Biochemist: The target is an Hpt domain-containing protein from Polaromonas: MSRSRLELLQFMEAQRADYRRTLPEKMTQIEALWHDAQQAGEAPDKLGALERLAHSLHGTAGTYGFRDLSHAGHALELAVRALMDAGAAPTGAQQLQITQAINAVRLSLPSQSPLTLP

The starting nanobody, numbered sequentially, is: EVQLVESGGGLVRAGGSLRLSCAASLRGYTFNDLFLGWFRQDPGKEREFVAAILVSNGATSYPDSVKGRFTISKDNARNAVYLQMNNLKPEDTAVYYCAVIEFPGPGTVEASYWGQGTQVTVSS

Backbone model:
């Protein structure tokens, strides 16, 4: 590996590590937004914020090579978008779909690896 | 799909400055999600990393050979990145390419969607 390619790789690994450290807070934000979206009078704003966060997660995690996380973010984005497009209170099936998508994001976090848990 | 087009190369005397531009035409990608970089190549040699930017957070990286002289920057509104090259030296003479930097997994970095390149010539 050339010296300049090694320096580029080291830069990219550092950026990936920094991004990984932001993920617990993003997960907390996702859970809070979904909780708040189910409260009276909050749903449109909170669903919009959740959709944007899921969209950003899909793109950014993919850029850093977290493929499972990126796919889970995309699934969440689509589920939230479908609820927003329906324009009505979520059905039990829609609530389950979003809850399952949020669980998939949680399980895809790199810090969830069983090999590194204390 | 990404298409990158470099511009701004030319002939300059040692100590001078040039500003290169890289315009991106995107299909299926969001500019803010890209890692973009500048690379340069002398005839008969492999392409050398010169500058990188992570568009989402603006983080940059440079090899020691250009640190303090070259600056990469971005313009999200124009889907473009730039390379400001100051205090140019004859050894900076090369074809300069813009590329998407990909990180397919740990320990691996790749560059793709190379532009056609723009010639920079620094005379003594």
């Amino acid at each position: 590996m050339s010296r300049s390619r090694l320096e580029l790789l080291q830069f990219m690994e550092a950026q990936r590590a920094d991004y990984r450290r932001t993920l617990p807070e993003k997960m907390t934000q996702i859970e809070a937004l979904w909780h708040d979206a189910q409260q009276a009078g909050e749903a449109p704003d909170k669903l919009g914020a959740l959709e944007r966060l899921a969209h950003s997660l899909h793109g950014t995690a993919g850029t850093y090579g977290f493929r499972d996380l990126s796919h889970a973010g995309h699934a969440l984005e689509l589920a939230v978008r479908a609820l927003m497009d329906a324009g009505a209170a979520p059905t039990g099936a829609q609530q389950l779909q979003i809850t399952q998508a949020i669980n998939a994001v949680r399980l895809s976090l790199p810090s969830q690896s069983p090999l590194t848990l204390p | 799909e990404v298409q990158l087009v470099e511009s701004g190369g030319g002939l300059v005397r040692a100590g001078g400055s040039l500003r290169l531009s890289c315009a991106a035409s995107l299909r299926g990608y969001t500019f803010n999600d890209l890692f973009l970089g500048w690379f340069r190549q002398d005839p008969g040699k492999e392409r050398e990393f010169v500058a990188a930017i992570l568009v989402s957070n603006g983080a940059t990286s440079y090899p020691d050979s250009v640190k303090g002289r070259f600056t990469i920057s971005k313009d999200n509104a124009r889907n473009a990145v730039y390379l400001q090259m100051n205090n140019l030296k004859p050894e900076d003479t090369a074809v300069y390419y813009c590329a998407v930097i990909e990180f397919p997994g740990p320990g691996t970095v790749e560059a793709s969607y190379w532009g056609q390149g723009t010639q920079v010539t620094v005379s003594s």

Structural biologist: All structures and binding effects here come from prediction, not laboratory measurement.

Biochemist: Where does a mutant with Phe103 to Trp, Gly105 to Lys and Gly107 to Glu, all in CDR3, land against the start?

Structural biologist: On par, by prediction. Trp keeps Phe's contacts with target Met12, Arg16 and Tyr64 but loses Glu13. Lys finds no steady partner, and position 107 loses its backbone hydrogen bond to target Glu13. We keep the start.

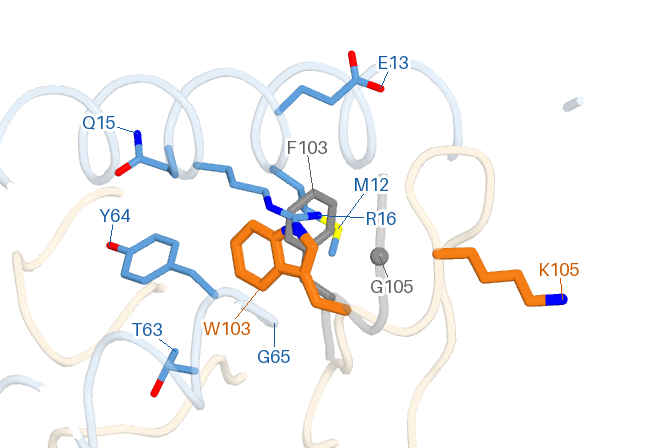
Phe103 to Trp and Gly105 to Lys near target Met12, Arg16 and Tyr64, with old side chains gray, new ones orange and target residues blue. Each close-up shows one of several predicted models, with close polar atoms joined by dashes; some don't hold up in repeat predictions, and the text doesn't count them.

Biochemist: Is CDR3's Pro106 to Thr a gain, a loss or neutral?

Structural biologist: A predicted gain, and we keep it. The contacts don't explain why: Pro rests on target Arg16, Thr has no lasting contact, and two nearby backbone hydrogen bonds to the target disappear.

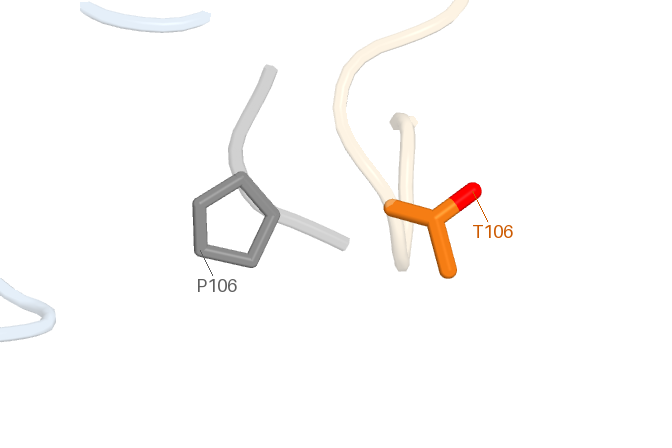
Pro106 to Thr, with the old binder laid onto the new pose.

Biochemist: What happens with Pro104 to Asn, Gly107 to Val and Val109 to Gly?

Structural biologist: Predicted binding stays level, so we leave them. Position 109 gives up its packing against target Arg5, Leu8, Leu9 and Met12, and Asn104 makes no steady contact. Perhaps in compensation, Val107 meets target Glu13 and binder Thr108 gains a backbone hydrogen bond to target Arg5.

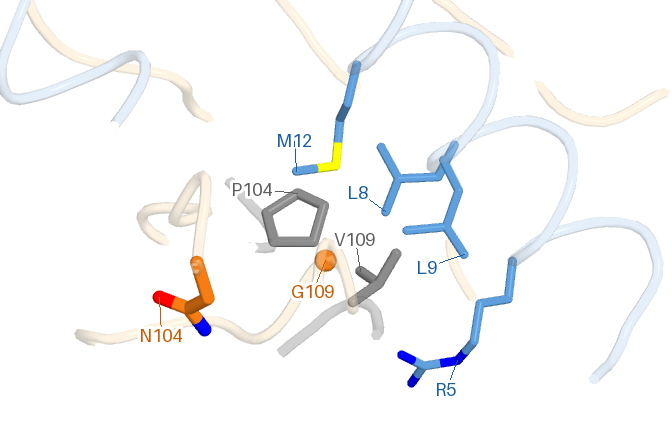
Val109 to Gly and Pro104 to Asn, with target Arg5, Leu8, Leu9 and Met12.

Biochemist: Do Asp33 to Leu in CDR1 and Ser56 to Leu in CDR2 strengthen binding?

Structural biologist: Yes, in the prediction, and both stay. Position 33 retains its contact with target Gly59 and backbone hydrogen bond to Thr63, and both leucines now reach target Thr60. Nonpolar cover may suit that helix, though either mutation could be responsible.

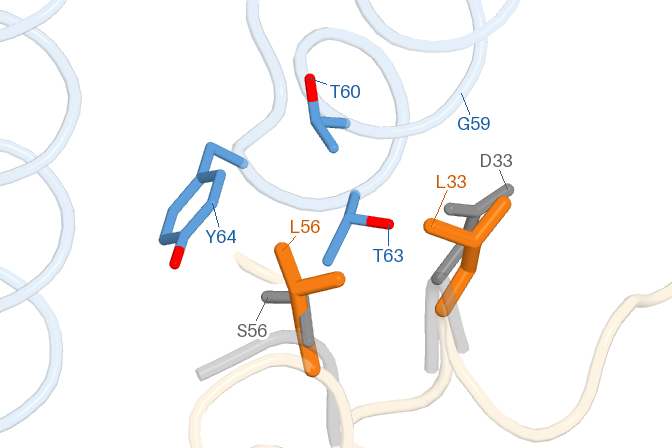
Asp33 to Leu and Ser56 to Leu, with target Gly59, Thr60, Thr63 and Tyr64.

Biochemist: Do Ala52 to Thr, Glu102 to Thr and Phe103 to Ile improve recognition?

Structural biologist: No, predicted recognition worsens, so we drop them. Thr52 in CDR2 adds packing on target Leu8 and Phe11, Ile preserves Phe's partners, and position 102 loses only a faint touch on target Met12. Nothing there clearly explains the decline.

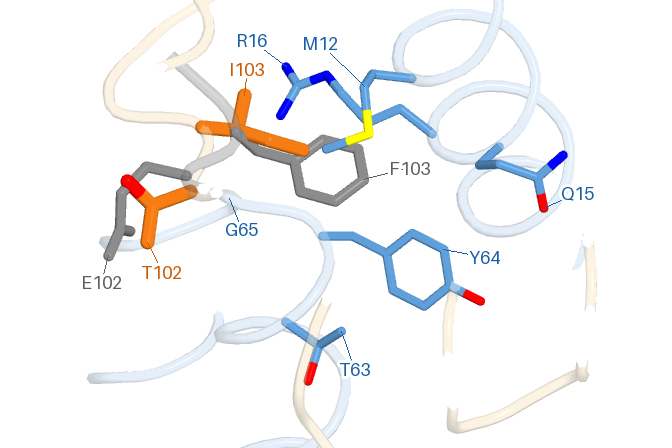
Phe103 to Ile and Glu102 to Thr, with target Met12, Arg16 and Tyr64.

Biochemist: Gain, loss or no change from Pro104 to Ala, Thr108 to Ser and Glu110 to Thr in CDR3?

Structural biologist: A computed gain, giving a new best design so far. The new residues hardly meet the target, and position 104 loses its contacts with target Met12 and Arg16. The benefit may be indirect: binder Phe35 gains target Gln15 and Thr63, and binder Phe39 gains Leu8.

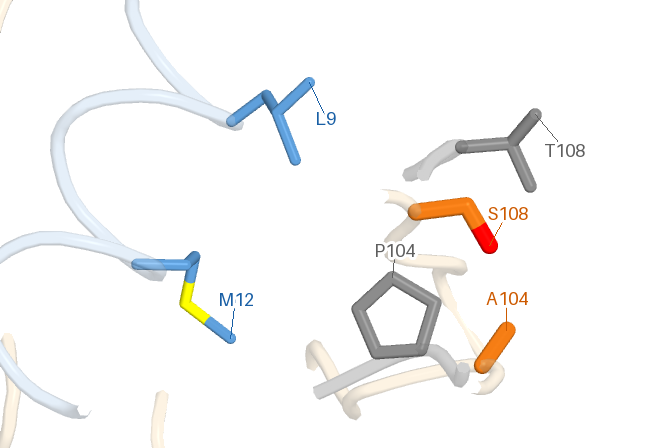
Pro104 to Ala and Thr108 to Ser, with target Leu9 and Met12.

Biochemist: Where does CDR2's Ser61 to Leu land against the best design so far?

Structural biologist: Far below it, by prediction. Ser hydrogen-bonds to target Glu7 and touches Phe11. Leu loses that bond and presses against target Glu7, Leu8 and Phe11, probably crowding a tight spot.

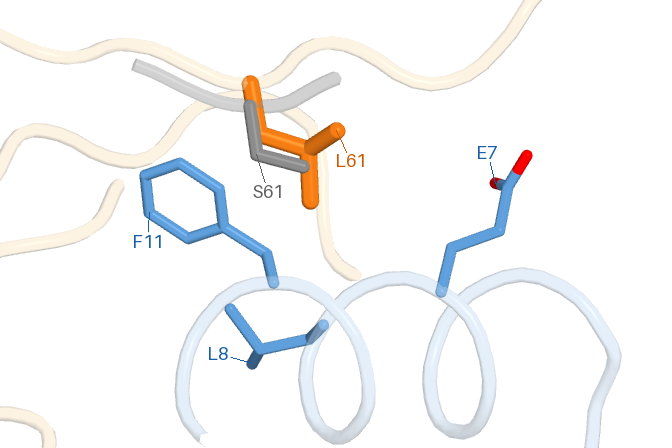
Ser61 to Leu, with target Glu7, Leu8 and Phe11.

Biochemist: How would you label Gly107 to Tyr?

Structural biologist: Neutral for predicted binding, so Gly stays. Gly only grazes the target, while Tyr lies against target Glu13 and makes a backbone hydrogen bond to it. This position seems too peripheral for that to matter.

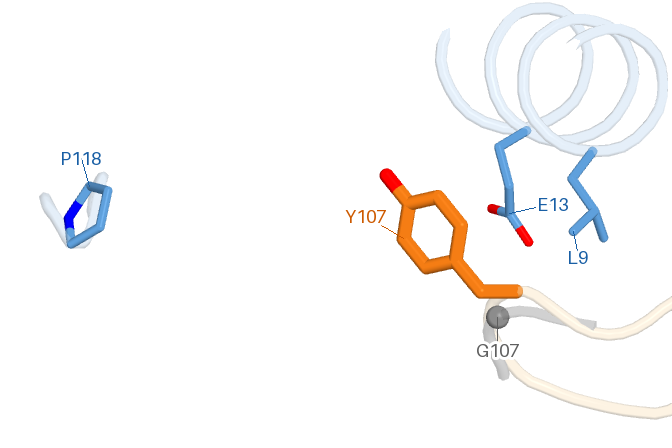
Gly107 to Tyr, with target Leu9, Glu13 and Pro118.

Biochemist: What happens with Ala52 to Pro, Leu54 to Gly and Gly105 to Arg?

Structural biologist: Predicted binding deteriorates. Pro still touches target Phe11, but Gly strips away CDR2's packing on target Gln15 and Tyr64, and Arg brings like charge beside target Arg67. Either could hurt.

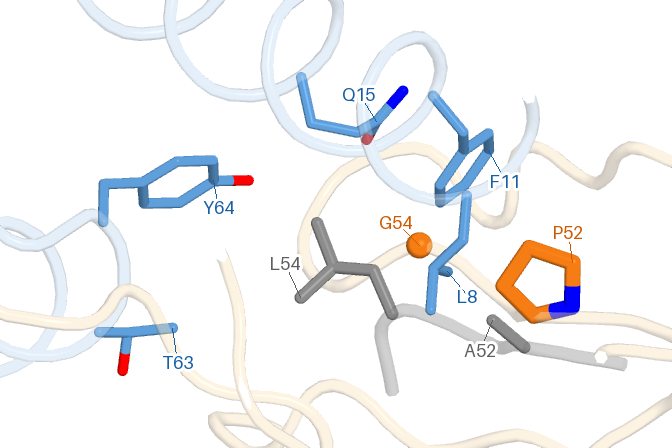
Leu54 to Gly and Ala52 to Pro, with target Phe11, Gln15 and Tyr64.

Biochemist: Does CDR1's Phe35 to Leu strengthen binding?

Structural biologist: No, modelled binding gets weaker. The ring spans target Phe11, Met12, Gln15 and Thr63, whereas Leu reaches only Met12. This patch apparently needs a broad side chain.

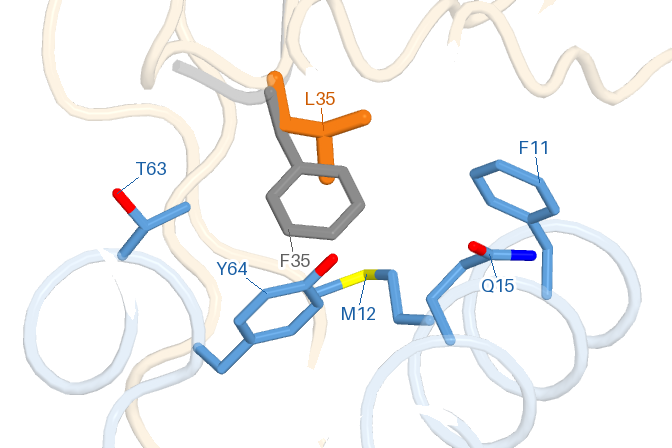
Phe35 to Leu, with target Phe11, Met12, Gln15 and Thr63.

Biochemist: Do Ala52 to Met and Phe103 to Asn improve recognition?

Structural biologist: No, it is predicted to be much worse. Small, polar Asn only skims target Met12, Arg16, Tyr64 and Gly65, where Phe packs. Met adds target Leu8 but may crowd the interface, so the blame could be shared.

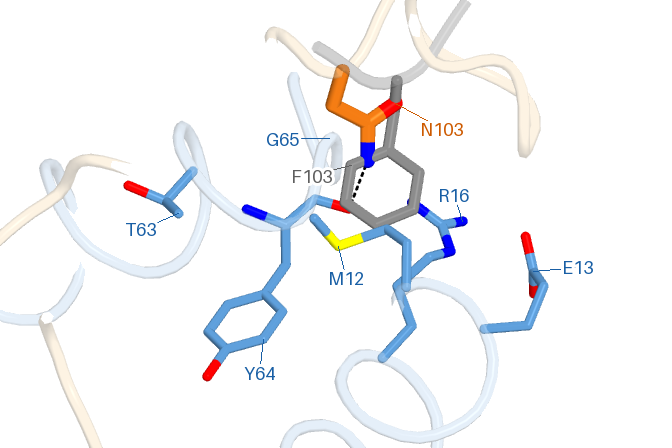
Phe103 to Asn, with target Met12, Arg16, Tyr64 and Gly65.

Biochemist: Gain, loss or no change from Phe35 to Val with Gly105 to Glu?

Structural biologist: A predicted loss. Val, like Leu, holds only target Met12. Glu reaches the oppositely charged target Arg67, but that apparently cannot make up for the missing ring.

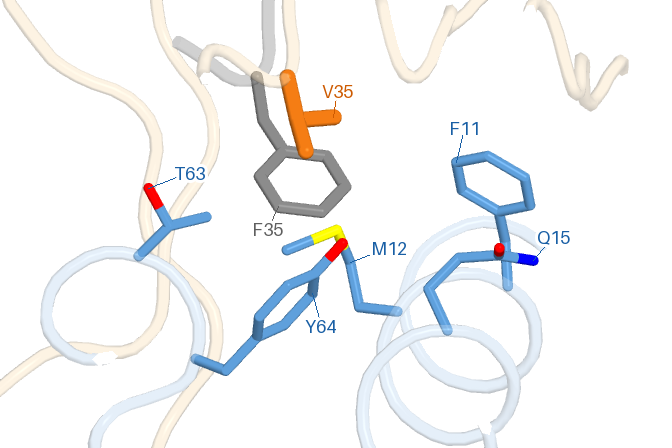
Phe35 to Val, with target Phe11, Met12, Gln15 and Thr63.

Biochemist: Where does Ser61 to Gly land?

Structural biologist: Level with the best design so far, by prediction, so Ser stays. Its hydrogen bond to target Glu7 goes, while binder Asp64 gains a backbone bond to that residue. Given the Leu result, smallness probably matters more than the hydroxyl.

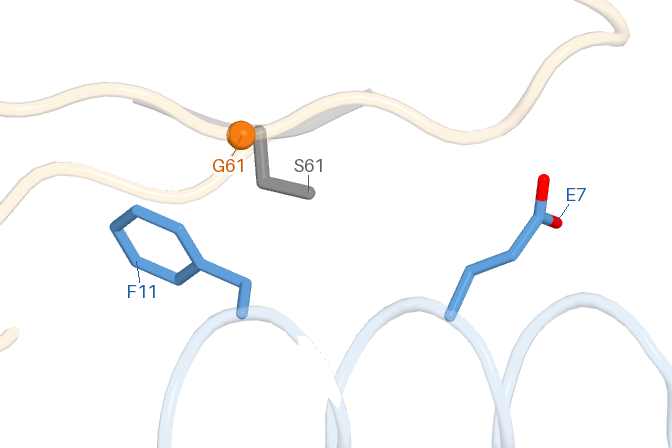
Ser61 to Gly, with target Glu7 and Phe11.

Biochemist: How would you label Ile101 to Gly with Phe103 to Leu?

Structural biologist: A large predicted loss. Gly abandons Ile's packing on target Leu8 and Met12, and Leu keeps only Tyr64 of Phe's partners while picking up target Leu115. The binder shifts, and its Leu33 loses its contacts. Together, these CDR3 side chains likely anchor the pose.

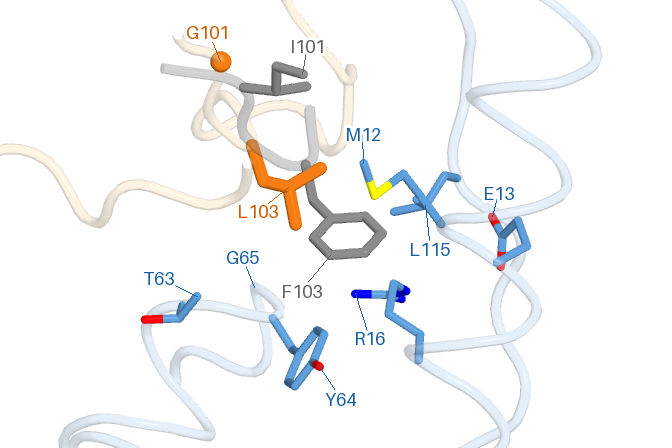
Phe103 to Leu and Ile101 to Gly, with target Met12, Tyr64 and Leu115.

Biochemist: What happens with Leu54 to Gln?

Structural biologist: Predicted binding declines. Gln still touches target Gln15 but trades packing on Tyr64 for a hydrogen bond, and binder Asn57 loses its bond to Gln15. As with the Gly mutant, losing nonpolar bulk seems costly.

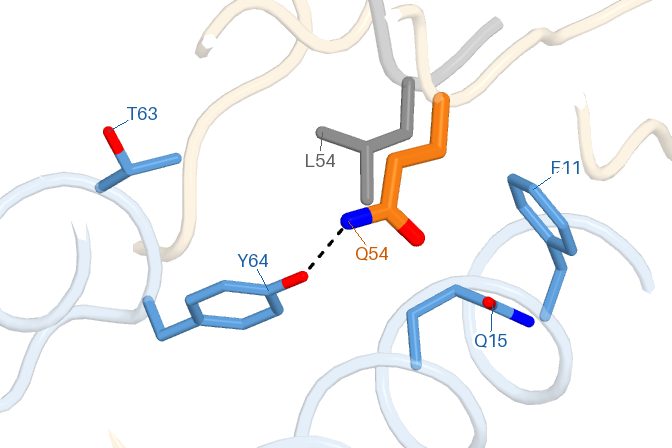
Leu54 to Gln, with target Gln15 and Tyr64.

Biochemist: Does Phe103 to Ile alone strengthen binding?

Structural biologist: No, computed binding stays about the same, and Phe remains. Ile keeps target Met12, Arg16, Tyr64 and Gly65 and adds Leu115, so a ring seems optional. The earlier decline with Ile may have come from its companion mutations.

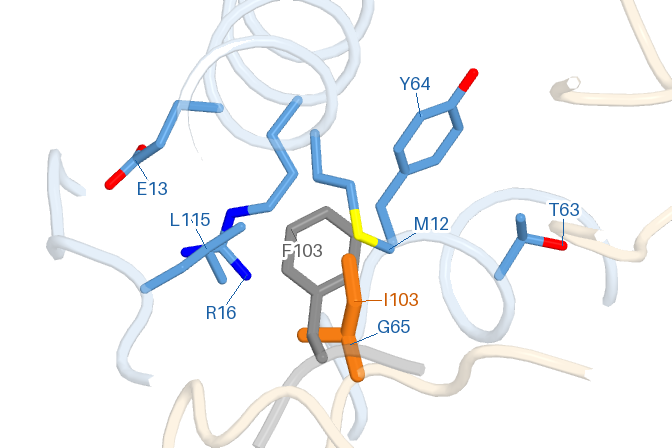
Phe103 to Ile, with target Met12, Arg16, Tyr64 and Leu115.

Biochemist: Which design is best overall?

Structural biologist: The one carrying Asp33 to Leu, Ser56 to Leu, Pro104 to Ala, Pro106 to Thr, Thr108 to Ser and Glu110 to Thr. It is predicted to bind far better than the start, with a confidently modelled interface: EVQLVESGGGLVRAGGSLRLSCAASLRGYTFNLLFLGWFRQDPGKEREFVAAILVLNGATSYPDSVKGRFTISKDNARNAVYLQMNNLKPEDTAVYYCAVIEFAGTGSVTASYWGQGTQVTVSS

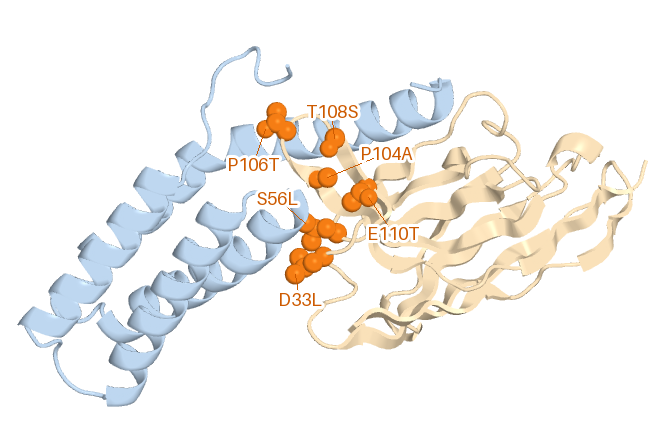
The final complex, with the target pale blue, the binder pale orange and the changed side chains as orange spheres.

Biochemist: What does this target want from a binder?

Structural biologist: The predictions favor nonpolar cover over the target's helical surface around Leu8, Phe11, Met12 and Tyr64. On the binder, that means a broad ring at 35, Leu at 54, and hydrophobic bulk at 101 and 103, where Phe and Ile both serve. Binder Leu33 covers target Gly59 and Thr60, while Phe39, Phe49 and Val109 surround target Leu8. Polar support comes from binder Asn57 bonding to target Gln15 and binder Asp64 pairing with target Arg3.

They also favor a small residue at binder position 61 and Thr over Pro at 106. Ala is the cautious choice at 52, though its replacements never appear alone. Avoid crowding 61, shrinking 35, making 54 polar or trimming 101 and 103 together, and don't assume that extra contacts mean better predicted binding.